A nanobody against a bacterial cytoplasmic protein, one replacement at a time

The target was a bacterial cytoplasmic protein, or possibly one domain of it: MTNDPLSPDHGFMLDLVHTRMPFGRYAGRRLIDLPEPYLVWFAGQGFPEGRLGRMLQSVYEIKVNGLEHLLEPLRNVKKE

The starting nanobody, numbered sequentially like the target, was: QVQLQESGGGLVQAGGSLRLSCAASGTISSGNIWGWYRQAPGKEREFVAAIDWVGTTKYADSVKGRFTISRDNAKNTVYLQMNSLKPEDTAVYYCAVLSYDRSRGRIPAYWGQGTQVTVSS

Structure prediction before any mutation:
């Protein structure tokens, strides 16, 4: 009974806000705090495969659309 | 695909109130964040308010205490109640939503077309 259809939707949003870059120049920095030029560079060469790549692509899209402030309600949400 | 439709803008005297609405068509996942931005002529678009799926809100400092964002999940709609309006609030107001898309495995961004709010002194 671990297939709550609401959990994956919430999980990805929360992971987007709280995940830290695991490698590279900005390792340890939250994905949402990566500089936009760095994300543009990934867009040009290709995002990593898998969940990390999908999160990076999402951060890229959010930033280039000017929507990063929408994520503010989630910045301070404690994981429970 | 998601399409957003704003309504409720108009002309109002300073000190007055307006209520903006933004309705979505299409599928929005339960993991979503809605918000409002505004853009005055010659200025950059600025954040106004956001609300997440549990009702946690965030406001720009310039509107705290005057504006209230709320949502009606059954109608796929968010609202912006704007009280004590000032001429400085004059702008085009845009609705936006971030919603996880399981089929794409990521979060596309969606914007509305905007609604004009004009506050006369």
């Amino acid at each position: 009974m671990t297939n709550d259809p609401l959990s994956p939707d919430h999980g990805f949003m929360l992971d987007l806000v709280h995940t830290r870059m695991p490698f590279g120049r900005y390792a340890g920095r939250r994905l949402i705090d990566l500089p936009e030029p760095y994300l543009v560079w990934f867009a040009g060469q290709g995002f990593p495969e898998g969940r990390l790549g999908r999160m990076l692509q999402s951060v890229y899209e959010i930033k280039v659309n000017g929507l990063e402030h929408l994520l503010e309600p989630l910045r301070n949400v404690k994981k429970e | 695909q998601v399409q957003l439709q704003e309504s409720g803008g108009g002309l109002v005297q300073a000190g007055g109130s307006l209520r903006l609405s933004c309705a979505a068509s299409g599928t929005i996942s339960s993991g979503n964040i809605w918000g409002w931005y505004r853009q005055a002529p010659g200025k950059e678009r600025e954040f106004v308010a956001a609300i997440d799926w549990v009702g946690t809100t965030k406001y720009a400092d310039s509107v705290k205490g005057r504006f209230t964002i709320s949502r009606d999940n059954a109608k796929n709609t968010v609202y912006l109640q704007m009280n004590s309006l000032k001429p400085e609030d004059t702008a085009v107001y845009y609705c936006a939503v971030l919603s996880y898309d399981r089929s794409r495995g990521r979060i596309p961004a969606y914007w509305g077309q905007g609604t004009q709010v004009t506050v006369s002194s």

All structures and binding effects described here were computed, and none were measured.

The first trial, W34M in the binder's CDR1, was predicted to weaken binding greatly. The tryptophan had only grazed the target's L70, and the methionine variant could not be docked reliably. So small a contact does not explain the result, but the large ring may have supported the nanobody's own fold.

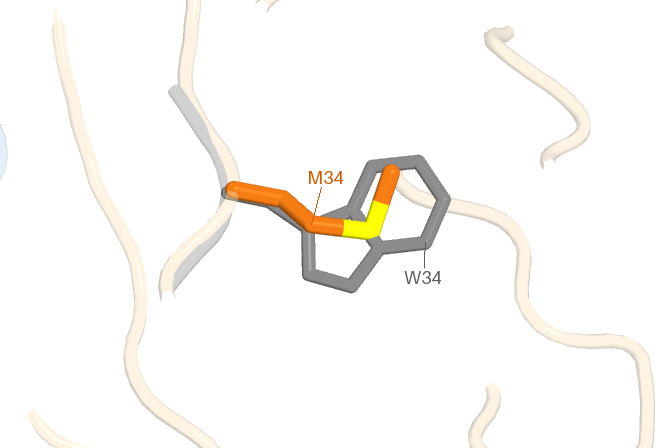
W34M is overlaid on the earlier pose, with the old side chain gray and the new one orange; target residues, blue in the close-ups, are too distant to appear. Throughout, dashed lines are the polar contacts of just the one model drawn; a bond that most other predictions lack is treated as absent in the text.

G35V, next door in CDR1, also brought a large predicted weakening. Valine pressed against the target's L70, which glycine had hardly reached, and the binder's R45 gained a hydrogen bond to the target's N65 backbone. However, the binder's Y37 lost L70, and its I33 lost the target's L71 and L74. The added bulk probably displaced better contacts.

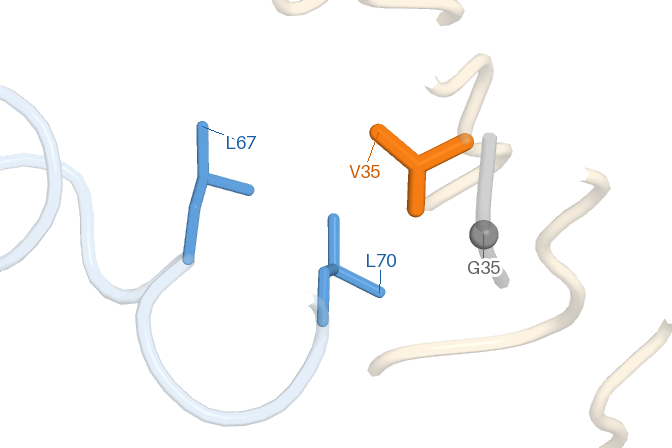
G35V is shown with the target's L67 and L70.

With I107F in CDR3, predicted binding was essentially unchanged. Isoleucine had rested against the target's F12, M13 and S58. Phenylalanine kept those neighbors and reached L16 and I62, but gave up a backbone hydrogen bond to S58, while the binder's W53 lost the target's L14. This greasy patch seemed to accept a ring, with gains and losses cancelling.

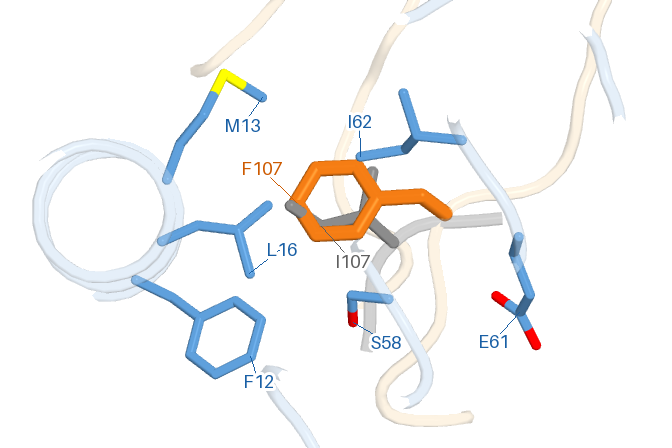
I107F is shown among the target's F12, M13, L16, S58, E61 and I62.

I107L, at the same position, was predicted to weaken binding. Leucine kept the target's F12 and M13 and the backbone bond to S58, but no longer nestled against that serine. The binder's A96 and L98 also lost the target's L67. Leucine and isoleucine differ only in branching, so shape apparently mattered as well as hydrophobicity.

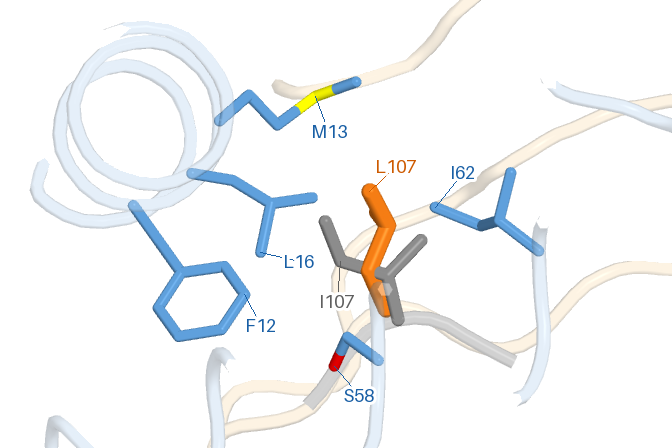
I107L is shown among the target's F12, M13, L16, S58 and I62.

Replacing the neighboring CDR3 arginine, R106I, was predicted to weaken binding sharply. Arginine had lain against the target's Q57, whereas isoleucine met P22 in a different pose of the binder. A long, polar side chain may have helped hold the original arrangement.

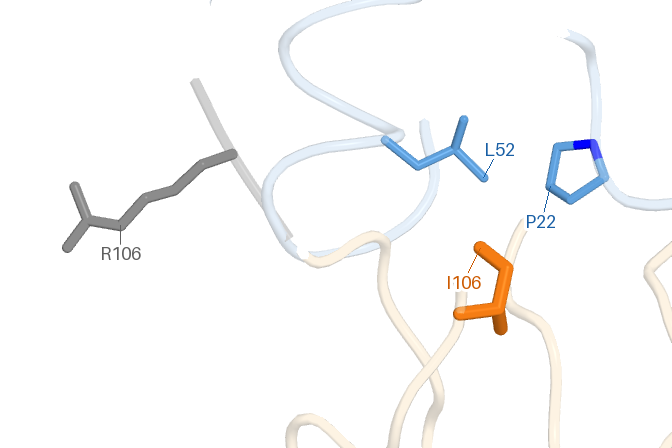
R106I is shown near the target's P22 and L52, with the old binder overlaid on the new pose.

Back in CDR1, I33F weakened predicted binding. Both side chains touched the target's hydrophobic M13, L70, L71 and L74, but hydrogen bonds vanished elsewhere: from the binder's G105, I107 and W111 to the target's R54, S58 and N65, respectively. The larger ring may have nudged the whole binder out of alignment.

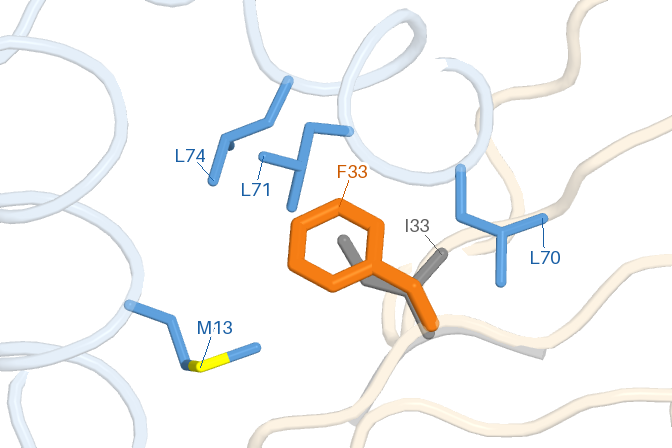
I33F is shown against the target's M13, L70, L71 and L74.

The CDR3 replacement R106N was predicted to weaken binding severely. No trustworthy complex emerged to compare with arginine's contact at the target's Q57. Since neither isoleucine nor the polar asparagine could stand in, arginine's length or charge was probably what counted.

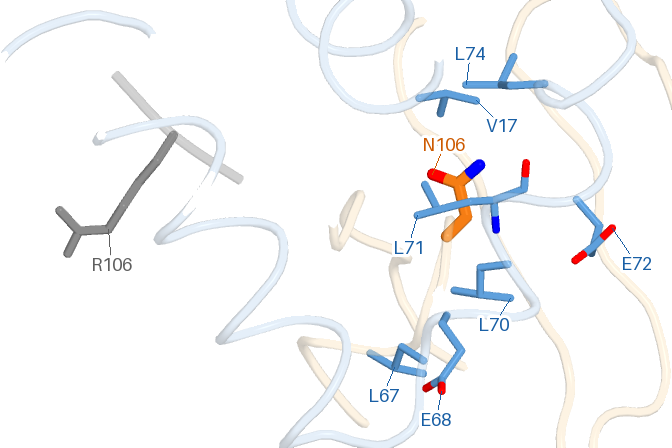
R106N is overlaid on the earlier pose, with the target's V17, L67, E68, L70, L71, E72 and L74 drawn.

For Y100K, also in CDR3, the prediction was weaker binding. Lysine touched the target's D9 and F12 as tyrosine had, but formed no salt bridge with the aspartate, and the binder's W111 lost its hydrogen bond to the target's N65. A flat aromatic ring likely suited F12 better than a flexible, charged chain.

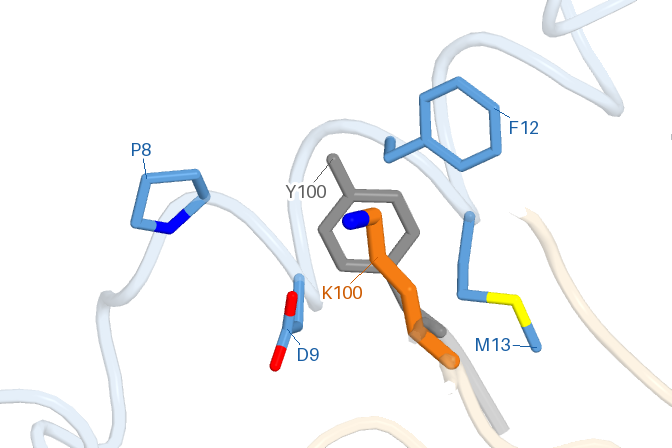
Y100K is shown with the target's P8, D9, F12 and M13.

G35L in CDR1 was predicted to weaken binding greatly. Glycine had sat just within reach of the target's L70, and with leucine there the binder had no dependable placement. As with valine, lack of room was the likely cause.

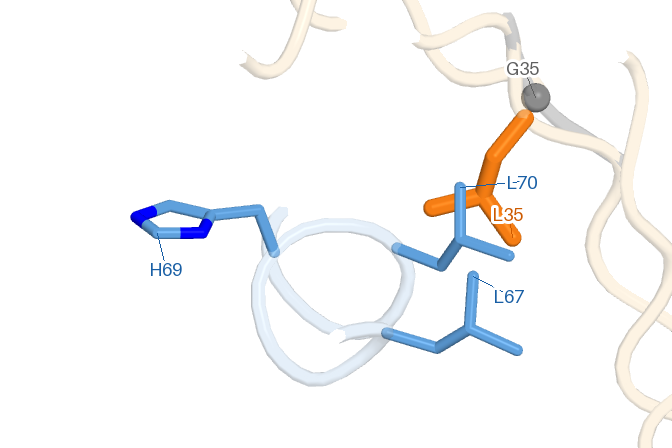
G35L is overlaid on the earlier pose, beside the target's L67, H69 and L70.

A large predicted weakening also followed L98F in CDR3. Leucine had fitted among the target's I62, L67, L70 and L71. Phenylalanine reached M13 but lost L70 and L71, and the binder's A50 and D52 came away from the target's P73. The ring was suitably hydrophobic, but probably too bulky to let the surfaces close.

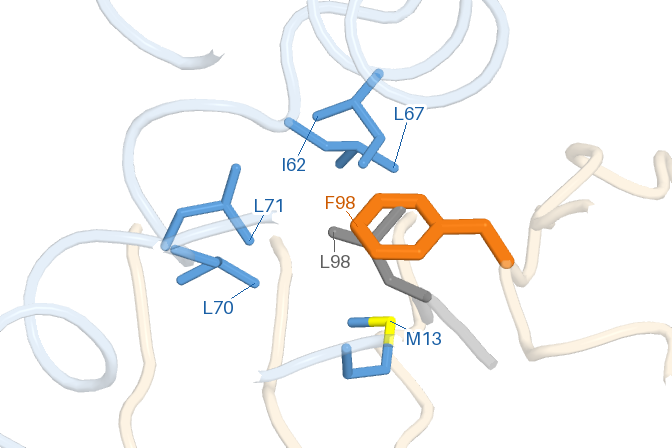
L98F is shown among the target's M13, I62, L67, L70 and L71.

G35W in CDR1 was predicted to weaken binding drastically. Where glycine had brushed the target's L70, tryptophan left the binding arrangement uncertain. Valine, leucine and tryptophan together suggested that this position needed to stay tiny, either to leave space or to preserve the backbone's shape.

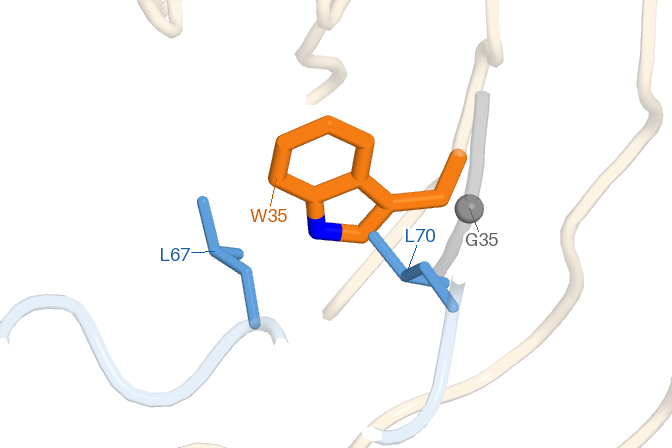
G35W is shown with the target's L67 and L70.

In CDR2, D52G made no appreciable difference to predicted binding. Aspartate had leaned on the target's P73 and L74. Glycine only skimmed P73, while the binder's T56 gained a hydrogen bond to that proline's backbone. A carboxylate beside nonpolar residues may have contributed little, or the new bond may have compensated.

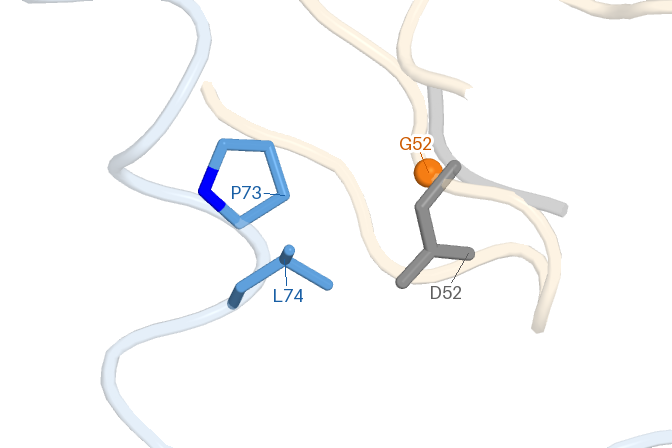
D52G is shown with the target's P73 and L74.

L98I in CDR3 left predicted binding about the same. Isoleucine exchanged leucine's contacts with the target's I62 and L67 for one with M13 and, unlike phenylalanine, retained L70 and L71. The site seemed to tolerate different branching at the same size.

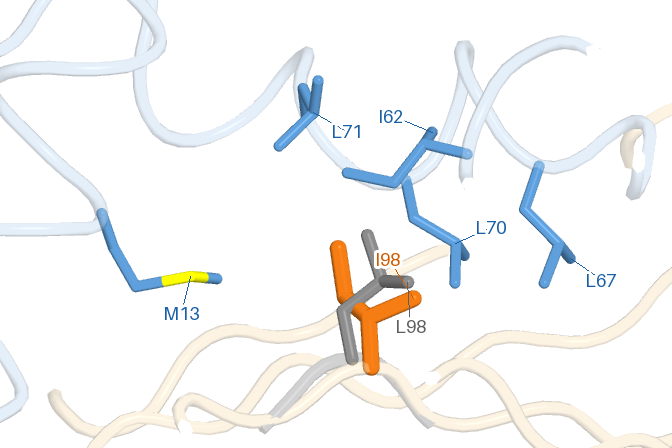
L98I is shown among the target's M13, I62, L67, L70 and L71.

The CDR1 replacement S30N was predicted to be neutral. Serine and asparagine both made only glancing contact with the target's D9 and H10, so exchanging these small polar residues apparently changed little.

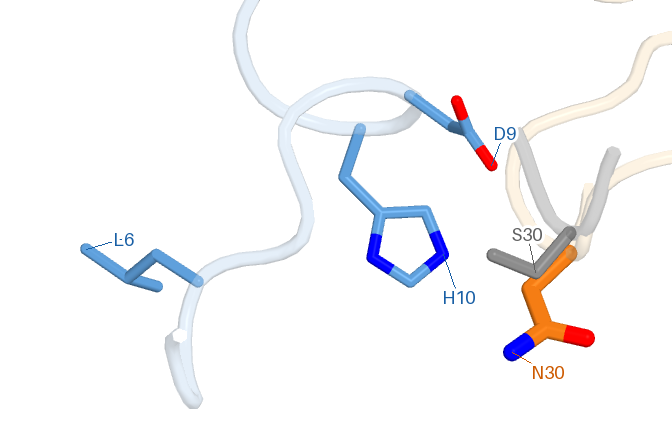
S30N is shown near the target's L6, D9 and H10.

A50V in CDR2 was predicted to strengthen binding, and it replaced the starting design as the running best. Valine touched the target's L70 and P73, just as alanine had, and its extra methyl groups probably covered this nonpolar surface more snugly. That seemingly outweighed the contacts lost by the binder's I33, K58 and L98 with the target's L71, E72 and L67, respectively.

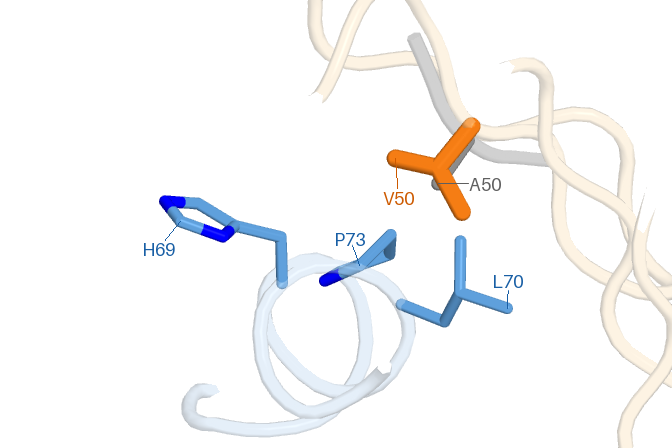
A50V is shown with the target's H69, L70 and P73.

Added to this running best, S99A in CDR3 left predicted binding much as it was and was not kept. Both residues lay at the fringe of the target's M13, and the serine hydroxyl appeared dispensable.

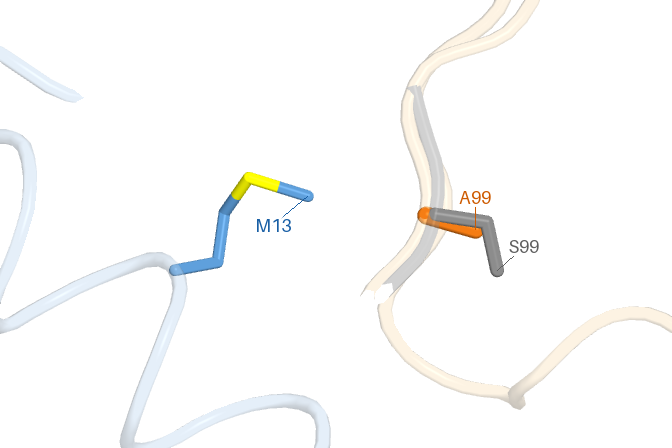
S99A is shown beside the target's M13.

P108S in CDR3, also made on the A50V design, was predicted to strengthen binding and became the running best. Like proline, serine scarcely met the target's E61. The gains lay nearby, where the binder's L98, R106 and I107 settled against the target's L67, R54 and S58, respectively. Removing proline's backbone constraint may have let the loop fit more closely.

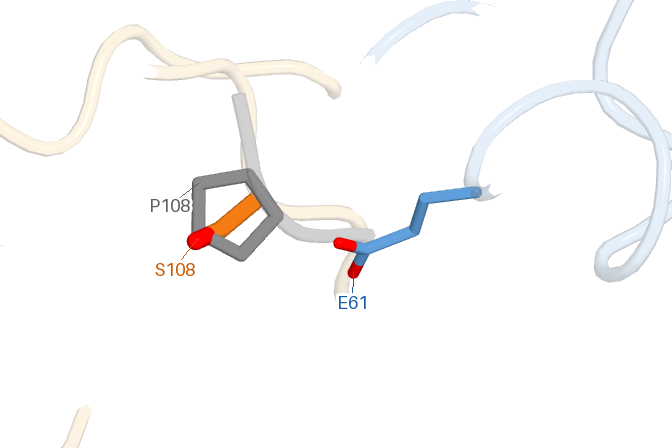
P108S is shown beside the target's E61.

The best design overall carried A50V and P108S and was predicted to bind more strongly than the start. Its confidently modelled interface also included a salt bridge from the binder's R104 to the target's E61, and a hydrogen bond from the binder's R106 to the target's Q57.

Its sequence was: QVQLQESGGGLVQAGGSLRLSCAASGTISSGNIWGWYRQAPGKEREFVAVIDWVGTTKYADSVKGRFTISRDNAKNTVYLQMNSLKPEDTAVYYCAVLSYDRSRGRISAYWGQGTQVTVSS

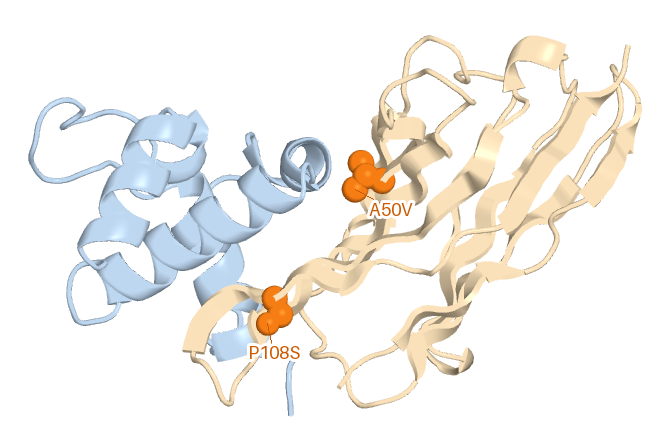
The whole final complex is shown with the target pale blue, the binder pale orange and the side chains that differ from the start as orange spheres.

Overall, the predictions favored closely fitted hydrophobic side chains against the target's helical surface around F12, M13, I62, L67, L70, P73 and L74. On the binder, that meant isoleucine at 33, valine at 50, leucine or isoleucine at 98, and isoleucine or phenylalanine at 107. At the more polar margins, they favored tyrosine at 100, arginine at 106 and serine over proline at 108. The binder's Y37, W53, R102 and W111 also carried modelled contacts but were never varied, while its positions 30, 52 and 99 tolerated the replacements tried.

The predictions argued against enlarging the binder's G35, placing phenylalanine at 33 or 98, using leucine at 107, or giving up W34, Y100 or R106. They favored a modest increase in bulk at an existing contact and a less constrained CDR3, provided the neighboring contacts stayed largely intact.